A binder for this site on a carboxymuconolactone decarboxylase-like domain-containing protein had to reconcile two kinds of chemistry: aromatic and aliphatic side chains that favor burial, and lysines and glutamates that need water or polar partners. Nothing was measured; all structures and outcomes here were computed predictions.

Target sequence: MKKERINYQEAPKEIYELMLNIESYLKKCGIDHSLIELIKIRTSQINGCGYCLDMHHKDALKAGEEFKRLYLLPAWEESPVYSEKERIVLNLTEVLTKLSSSSAGVVEEAYQKMSGHYSKTQIAQIVFAICQINSWNRIAITFGNIPGSYEVG

Starting minibinder, 93 residues: GLEELLEEIKEEYRKFKNEDGFKIVSLSYKDLVLVITFDRDENSVTINTNFGHEMDYYGEDLEEALEKALKDLKKKLESGELDKPNPNKPLPF

In silico complex, binder last:
């Protein structure tokens, strides 16, 4: 049975301060919030972060996301329920999350697809969203935060 | 203390007063980190904490939103409401 190793309140608050600033920026920068949630969920699936999966699934549904778009997300390449702009971001999400398995050519191709639909500013914002959830995944996994505890209370 | 925190928030707002868009600042109070967003486009002030609290305030202008935010924040800090994690969202992401 998985047991929590570090409660998030036991980590220095200064670490969360830096991450909270990025979260607040991403909420205000103009990138569609539905897209940010897809990034967070897909990344969490790839990294196996159950705590983050549970949280962002619930957040997306509360915000009006369709259940089908969430359960098909692991097979997004074969699924017709995502827009072209969403697919391009999901591809970048795969590439950057599995970075050690991504050649320079694969990264270049992912970037060129992005550049056809997003400005350089928007690409940077999306990259930071991908980096941010990857960091949260690693934190939650290492701390052993228990999936499903998000709504305890 | 608390009055120093409230004055520091006002000071950060004054630095933003004549600017467009939004500004994010972070301040500490005891064990809390308060990440405060001033948004002129929405006339809103948002306060997020490291304990998962999120409080949104709106006004006819940003100054009104700030007044609401300062009043409610003071009340919540004095009551101890923010001393415990948000039971519905203890992490802020």
């Amino acid at each position: 049975m998985k047991k929590e190793r570090i409660n998030y309140q036991e980590a220095p608050k200064e670490i969360y301060e830096l991450m909270l600033n990025i979260e607040s920026y991403l909420k205000k920068c103009g990138i569609d919030h539905s897209l940010i949630e897809l990034i967070k969920i897909r990344t969490s699936q790839i990294n196996g972060c159950g705590y983050c999966l549970d949280m962002h699934h619930k957040d997306a549904l509360k915000a009006g996301e369709e259940f089908k778009r969430l359960y098909l997300l692991p097979a997004w390449e074969e699924s017709p329920v995502y827009s072209e702009k969403e697919r391009i971001v999901l591809n970048l999400t795969e590439v950057l999350t599995k970075l050690s398995s991504s050649s320079a050519g694969v990264v270049e191709e992912a970037y060129q697809k992005m550049s056809g639909h997003y400005s350089k500013t928007q690409i940077a914002q999306i990259v930071f969203a991908i980096c941010q959830i990857n960091s949260w995944n690693r934190i939650a996994i290492t701390f052993g935060n228990i999936p499903g505890s998000y709504e305890v209370g | 203390g608390l009055e120093e925190l409230l004055e520091e928030i006002k000071e950060e707002y004054r630095k933003f007063k004549n600017e467009d868009g939004f500004k994010i600042v972070s301040l500490s109070y005891k064990d809390l980190v308060l990440v405060i967003t001033f948004d002129r486009d929405e006339n809103s002030v948002t306060i997020n904490t490291n304990f998962g609290h999120e409080m949104d305030y709106y006004g006819e202008d940003l100054e009104e939103a700030l007044e609401k935010a300062l009043k409610d924040l003071k009340k919540k800090l004095e009551s101890g409401e923010l001393d415990k994690p948000n039971p519905n969202k203890p992490l802020p992401f």

The binder laid its strands across the target helix running through Lys13 and Lys28, while its C-terminal loop reached target Tyr8, Tyr51 and Trp136. Each variant changed the best design so far.

The first variant was T46D/L91M. Binder Thr46, on the third strand, had no steady partner, while Leu91 in the tail lay against target Tyr8 and Tyr51. The predicted interaction gained strength, and both changes were kept. Asp46 formed salt bridges with target Lys27 and Lys28, and binder Asp56 replaced Glu54 as a partner of that Lys27. The flexible Met91 also reached target Trp136. Charge pairing, fuller packing or both may have helped.

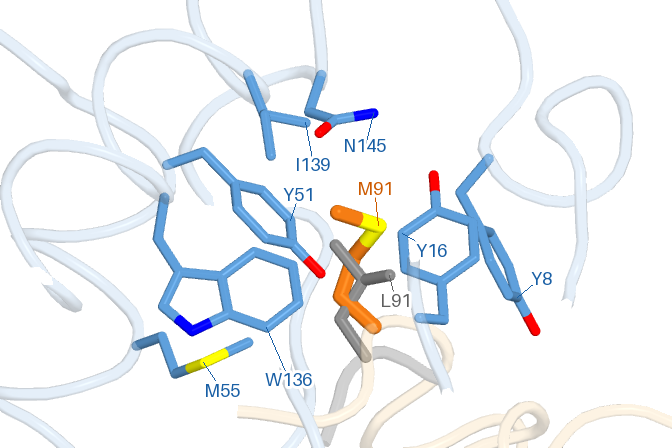
L91M, old side chain gray and new orange, with target residues including Tyr8, Tyr51 and Trp136 in blue. Here and below, any dashes link polar atoms that lie close in one sampled model; some don't hold up in repeat predictions, and the text doesn't count them.

F22I/P92A changed Phe22, which rested on target Tyr25 and Lys28, and tail residue Pro92, which met target Tyr16, Leu20 and Trp136. With these changes made, the best design so far remained the better predicted binder. Of those target partners, Ile22 kept only Lys28 and Ala92 only Leu20, suggesting that the lost aromatic contacts mattered.

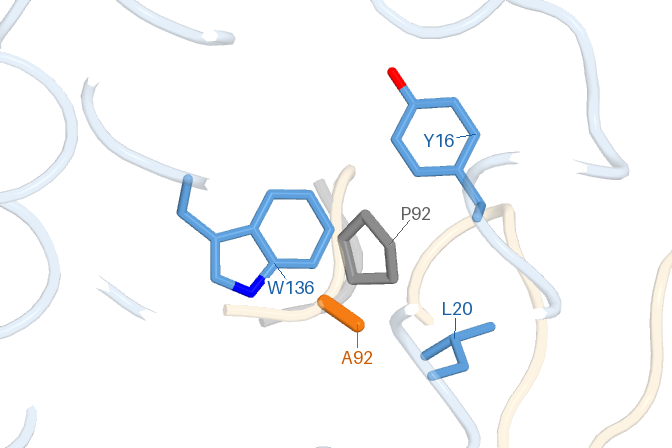
P92A with target Tyr16, Leu20 and Trp136.

F22T/S26G/K30G altered Phe22 again, along with Ser26, hydrogen-bonded from the first strand to target Glu17 and Asn21, and loop residue Lys30, whose backbone bonded to target Lys13. Predicted binding worsened sharply. The binder could not be placed reliably, though the changes plausibly stripped contacts and loosened the strand.

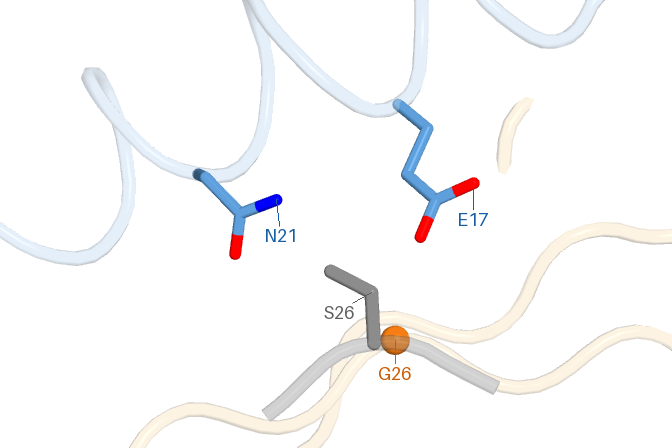
S26G with target Glu17 and Asn21.

K30Q/V33H changed the same loop lysine and Val33, which sat on the second strand against target Lys13 and Glu17. All told, the variant was predicted to bind far more weakly. No dependable arrangement emerged; perhaps histidine was too bulky for valine's space.

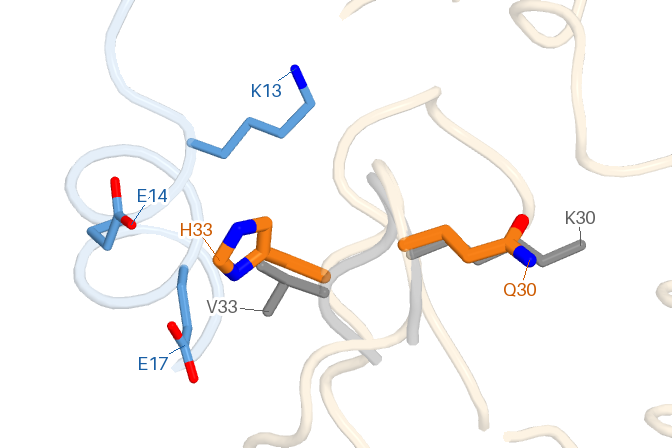
K30Q/V33H with target Lys13, Glu14 and Glu17.

I24M/P92K replaced Ile24, on the first strand against target Ser24 and Tyr25, and Pro92 among its hydrophobic partners. The modelled interaction lost much of its strength, leaving the binder's position uncertain. Burying a charge or losing a branched, strand-favoring residue could have been costly.

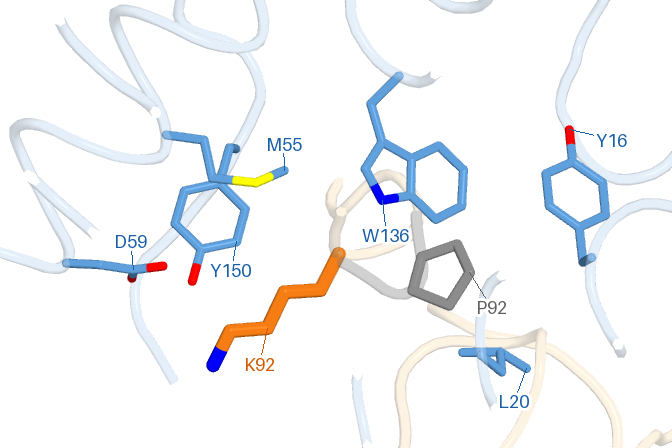
P92K with target residues including Tyr16, Leu20 and Trp136.

S26K/S28Q lengthened the hydrogen-bonding Ser26 and nearby Ser28, which grazed target Lys13. The best design so far was expected to remain much the better binder. The new contacts were unresolved, but lysine probably could not reproduce serine's short-range hydrogen bonds, even with target Glu17 to attract it.

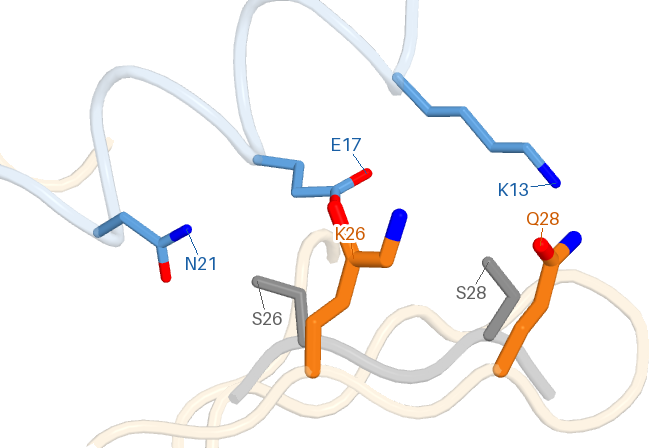
S26K/S28Q with target Lys13, Glu17 and Asn21.

K30F/F51L/D56E changed Lys30, loop residue Phe51 beside target Gln9, and Asp56, paired with target Lys27. Predicted binding held about level, and the changes were not adopted. Phe30 preserved the backbone bond and Glu56 the salt bridge, while Leu51 touched target Tyr8 and Gln9. Retaining these interactions may explain the tolerance.

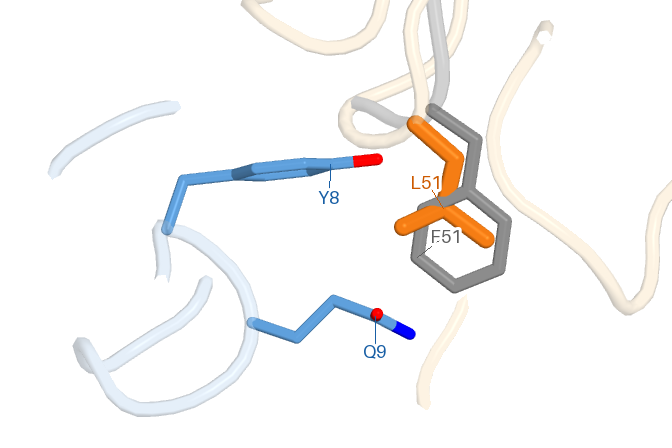
F51L with target Tyr8 and Gln9.

I24Y/P90F/P92Y put aromatic rings in place of Ile24, Pro92 and Pro90, the last of which touched and hydrogen-bonded to target Tyr8. Overall, the variant bound far more weakly in the prediction. No trustworthy complex resulted. The rings may have crowded the interface, or losing two prolines may have slackened the tail.

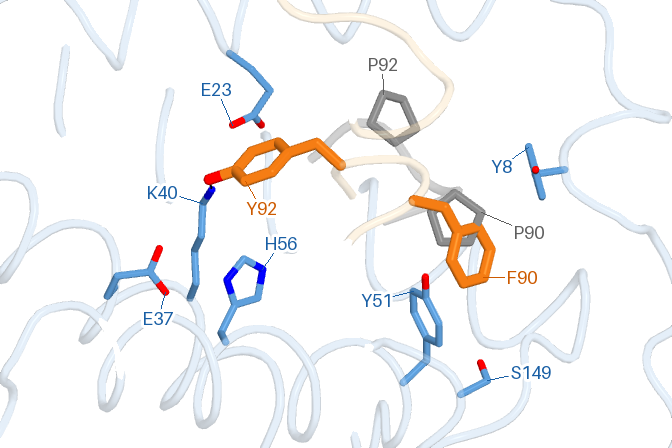
P90F/P92Y with target residues including Tyr8, Tyr51 and His56.

K30G/N88K changed two loop residues with backbone hydrogen bonds, Lys30 to target Lys13 and Asn88 to target Glu151. The computed interaction gained strength, and both changes were carried forward. Both bonds survived, binder Met91 gained a backbone bond to target Tyr51, and binder Phe93 lost touch with target Glu23. Lys88 may have complemented the acidic Glu151 of the target, although no salt bridge appeared.

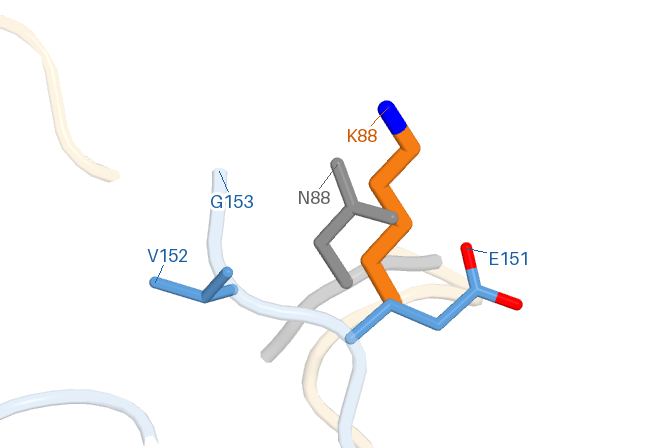
N88K with target Glu151, Val152 and Gly153.

V33I/V35L enlarged two second-strand valines, Val33 against target Lys13 and Glu17, and Val35 against target Leu20 and Asn21. The best design so far remained the better predicted binder by a wide margin. Both positions kept their partners, and binder Phe51 left target Gln9. These contacts hardly explained so large a loss; extra bulk may have disturbed a close fit.

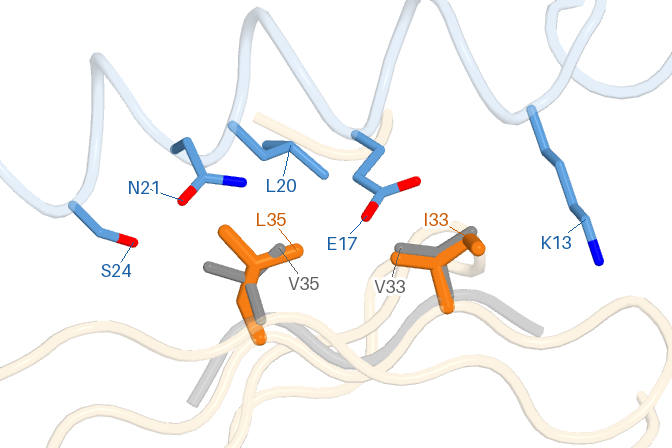
V33I/V35L with target residues including Lys13, Glu17, Leu20 and Asn21.

S28H/H53W replaced Ser28, at the fringe of target Lys13, and His53, which had no steady partner on the fourth strand. Predicted binding improved, and both changes stayed. His28 lay against target Glu17 and hydrogen-bonded to it, a plausible benefit of its longer reach. Trp53 made no lasting contact, but an indirect contribution remained possible.

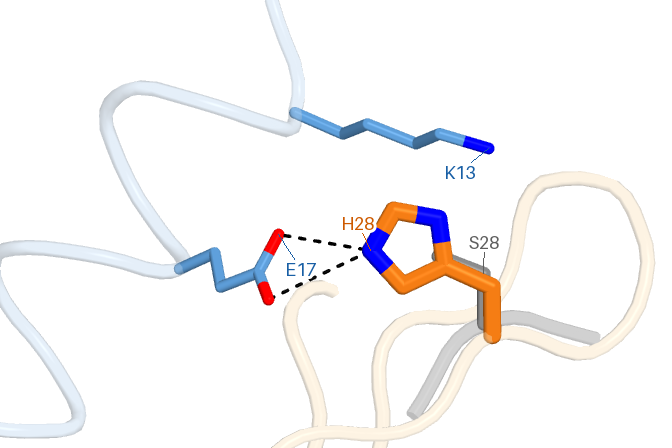
S28H with target Lys13 and Glu17.

F22Y/D31N/K89R changed Phe22, now against target Tyr25, Lys28 and Cys29; Asp31, which brushed target Lys13; and Lys89, lying on target Met55 and Tyr150. Taken together, these weakened predicted binding. Arg89 gained a salt bridge to target Asp59 but left target Tyr150, Tyr22 retained only target Lys28, and binder Asp46 lost its bridge to target Lys27. The losses apparently outweighed the new pairing.

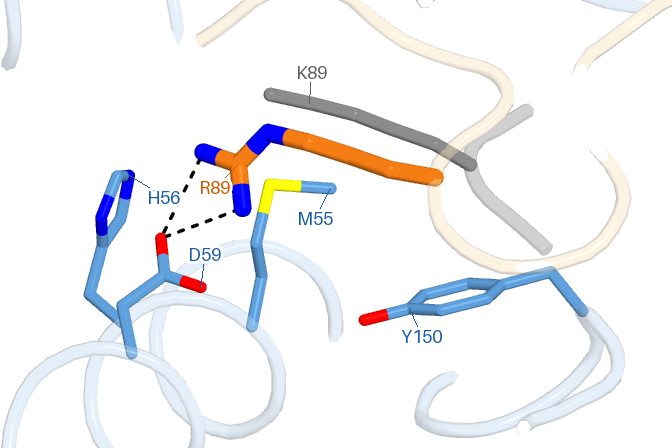
K89R with target Met55, His56, Asp59 and Tyr150.

F22Y/K89E revisited two of those positions, this time reversing the charge beside target Met55 and Tyr150. The modelled interaction lost a great deal of strength. Tyr22 again kept only target Lys28, while Glu89 sat close to target Asp59. Repulsion between these acids likely added to the damage.

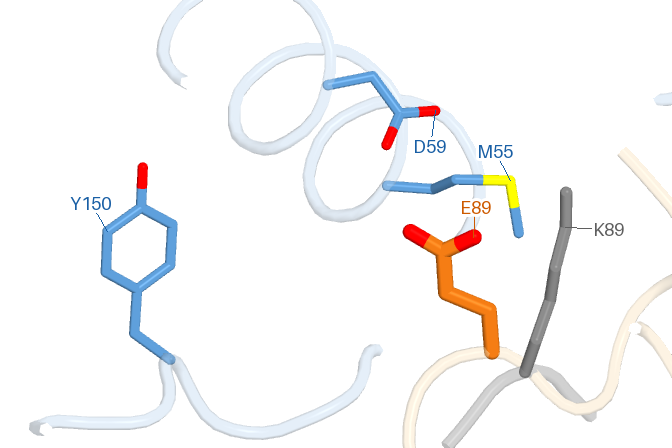
K89E with target Met55, Asp59 and Tyr150.

I24F/P92F replaced Ile24, beside target Ser24 and Tyr25, and Pro92, now against target Tyr8 and Tyr16. The best design so far was predicted to bind far better than this variant, whose placement was uncertain. Hydrophobicity apparently could not substitute for shape at one or both positions.

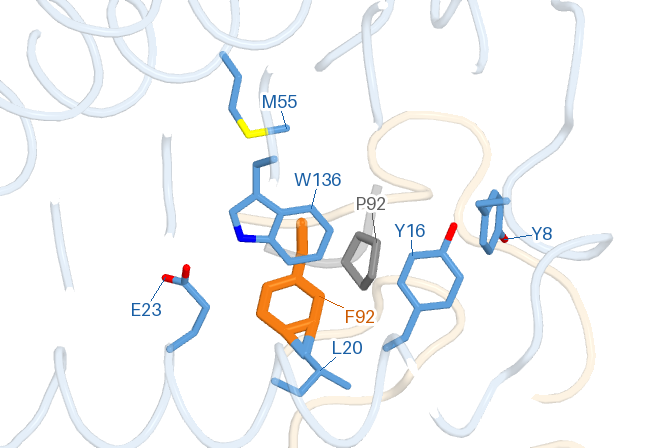
P92F with target residues including Tyr8, Tyr16 and Trp136.

E42I/N86H altered loop residues Glu42, salt-bridged to target Lys28, and Asn86, which skimmed target Tyr8. Computed binding worsened. Ile42 scarcely reached the lysine, His86 had no steady partner, and binder Lys89 left target Met55. Losing the salt bridge was a likely cause.

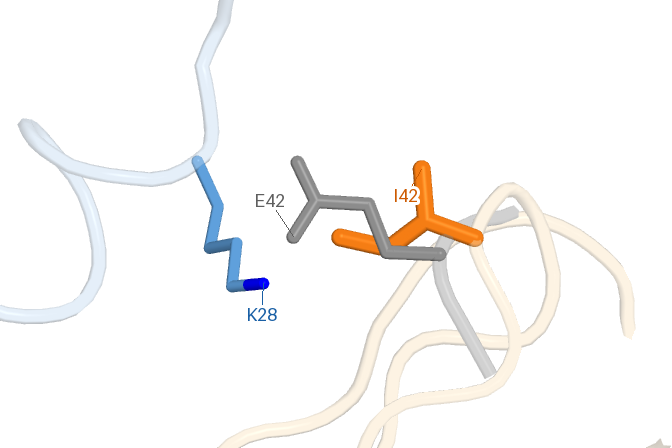
E42I with target Lys28.

V35A/F51L shrank Val35, against target Leu20 and Asn21, and Phe51, which touched target Gln9 and made a backbone bond to target Tyr8. All told, the variant was predicted to bind far more weakly. Both new residues made only glancing contact, and binder Ser26 lost its bond to target Glu17. New contacts elsewhere, including binder Asp31 with target Lys13, seemingly could not offset the looser packing.

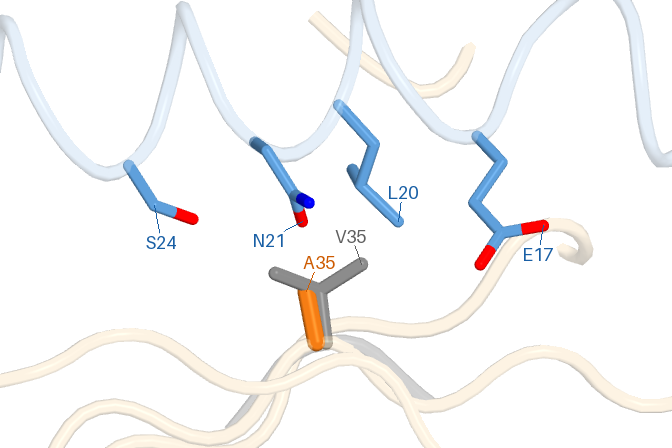
V35A with target Glu17, Leu20, Asn21 and Ser24.

N43P/G52A/L66F changed Asn43 in a loop and Leu66 in the second helix, neither steadily touching the target, and Gly52 on the fourth strand, which grazed target Tyr8. The predicted interaction gained strength, and all three were kept. The contacts did not explain this: none was gained, and binder Lys89 left target Met55. Proline and alanine might have stiffened the backbone, or phenylalanine improved internal packing.

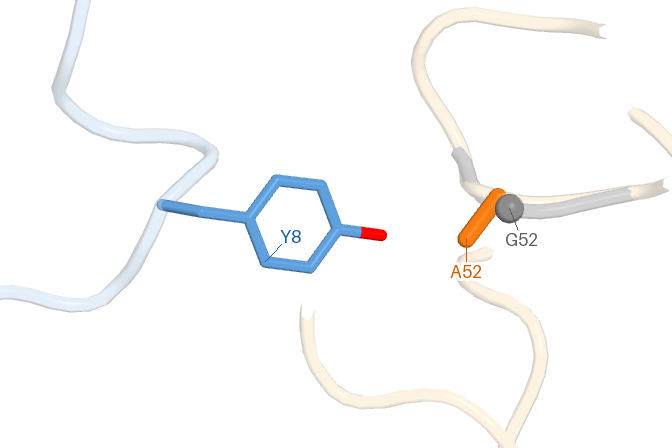
G52A with target Tyr8.

The best design overall carried T46D/L91M, K30G/N88K, S28H/H53W and N43P/G52A/L66F. It was predicted to bind far better than the start, with a confidently modelled interface.

Final sequence: GLEELLEEIKEEYRKFKNEDGFKIVSLHYGDLVLVITFDRDEPSVDINTNFAWEMDYYGEDLEEAFEKALKDLKKKLESGELDKPNPKKPMPF

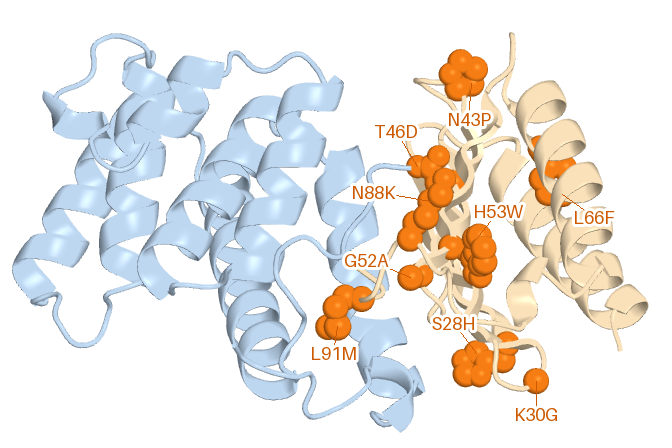
The final complex, target pale blue and binder pale orange, with side chains that differ from the start as orange spheres.

Because changes always came in groups, preferences at single positions remained inferences. Along the target helix, the predictions favored close hydrophobic packing by binder Phe22, Ile24, Val33 and Val35, with Ser26 and His28 offering hydrogen bonds to target Glu17. They favored acids at binder positions 39, 42, 46 and 56 around target Lys27 and Lys28. Binder position 30 bonded through its backbone and needed no side chain.

In the binder's tail, the predictions favored lysines at 88 and 89, prolines at 90 and 92, and hydrophobic Met91 and Phe93 against target Tyr51 and Trp136. They argued against resizing the binder's two valines, replacing Phe22, Ile24, Ser26 or Pro92, removing the acid at 42, or placing a negative charge beside target Asp59.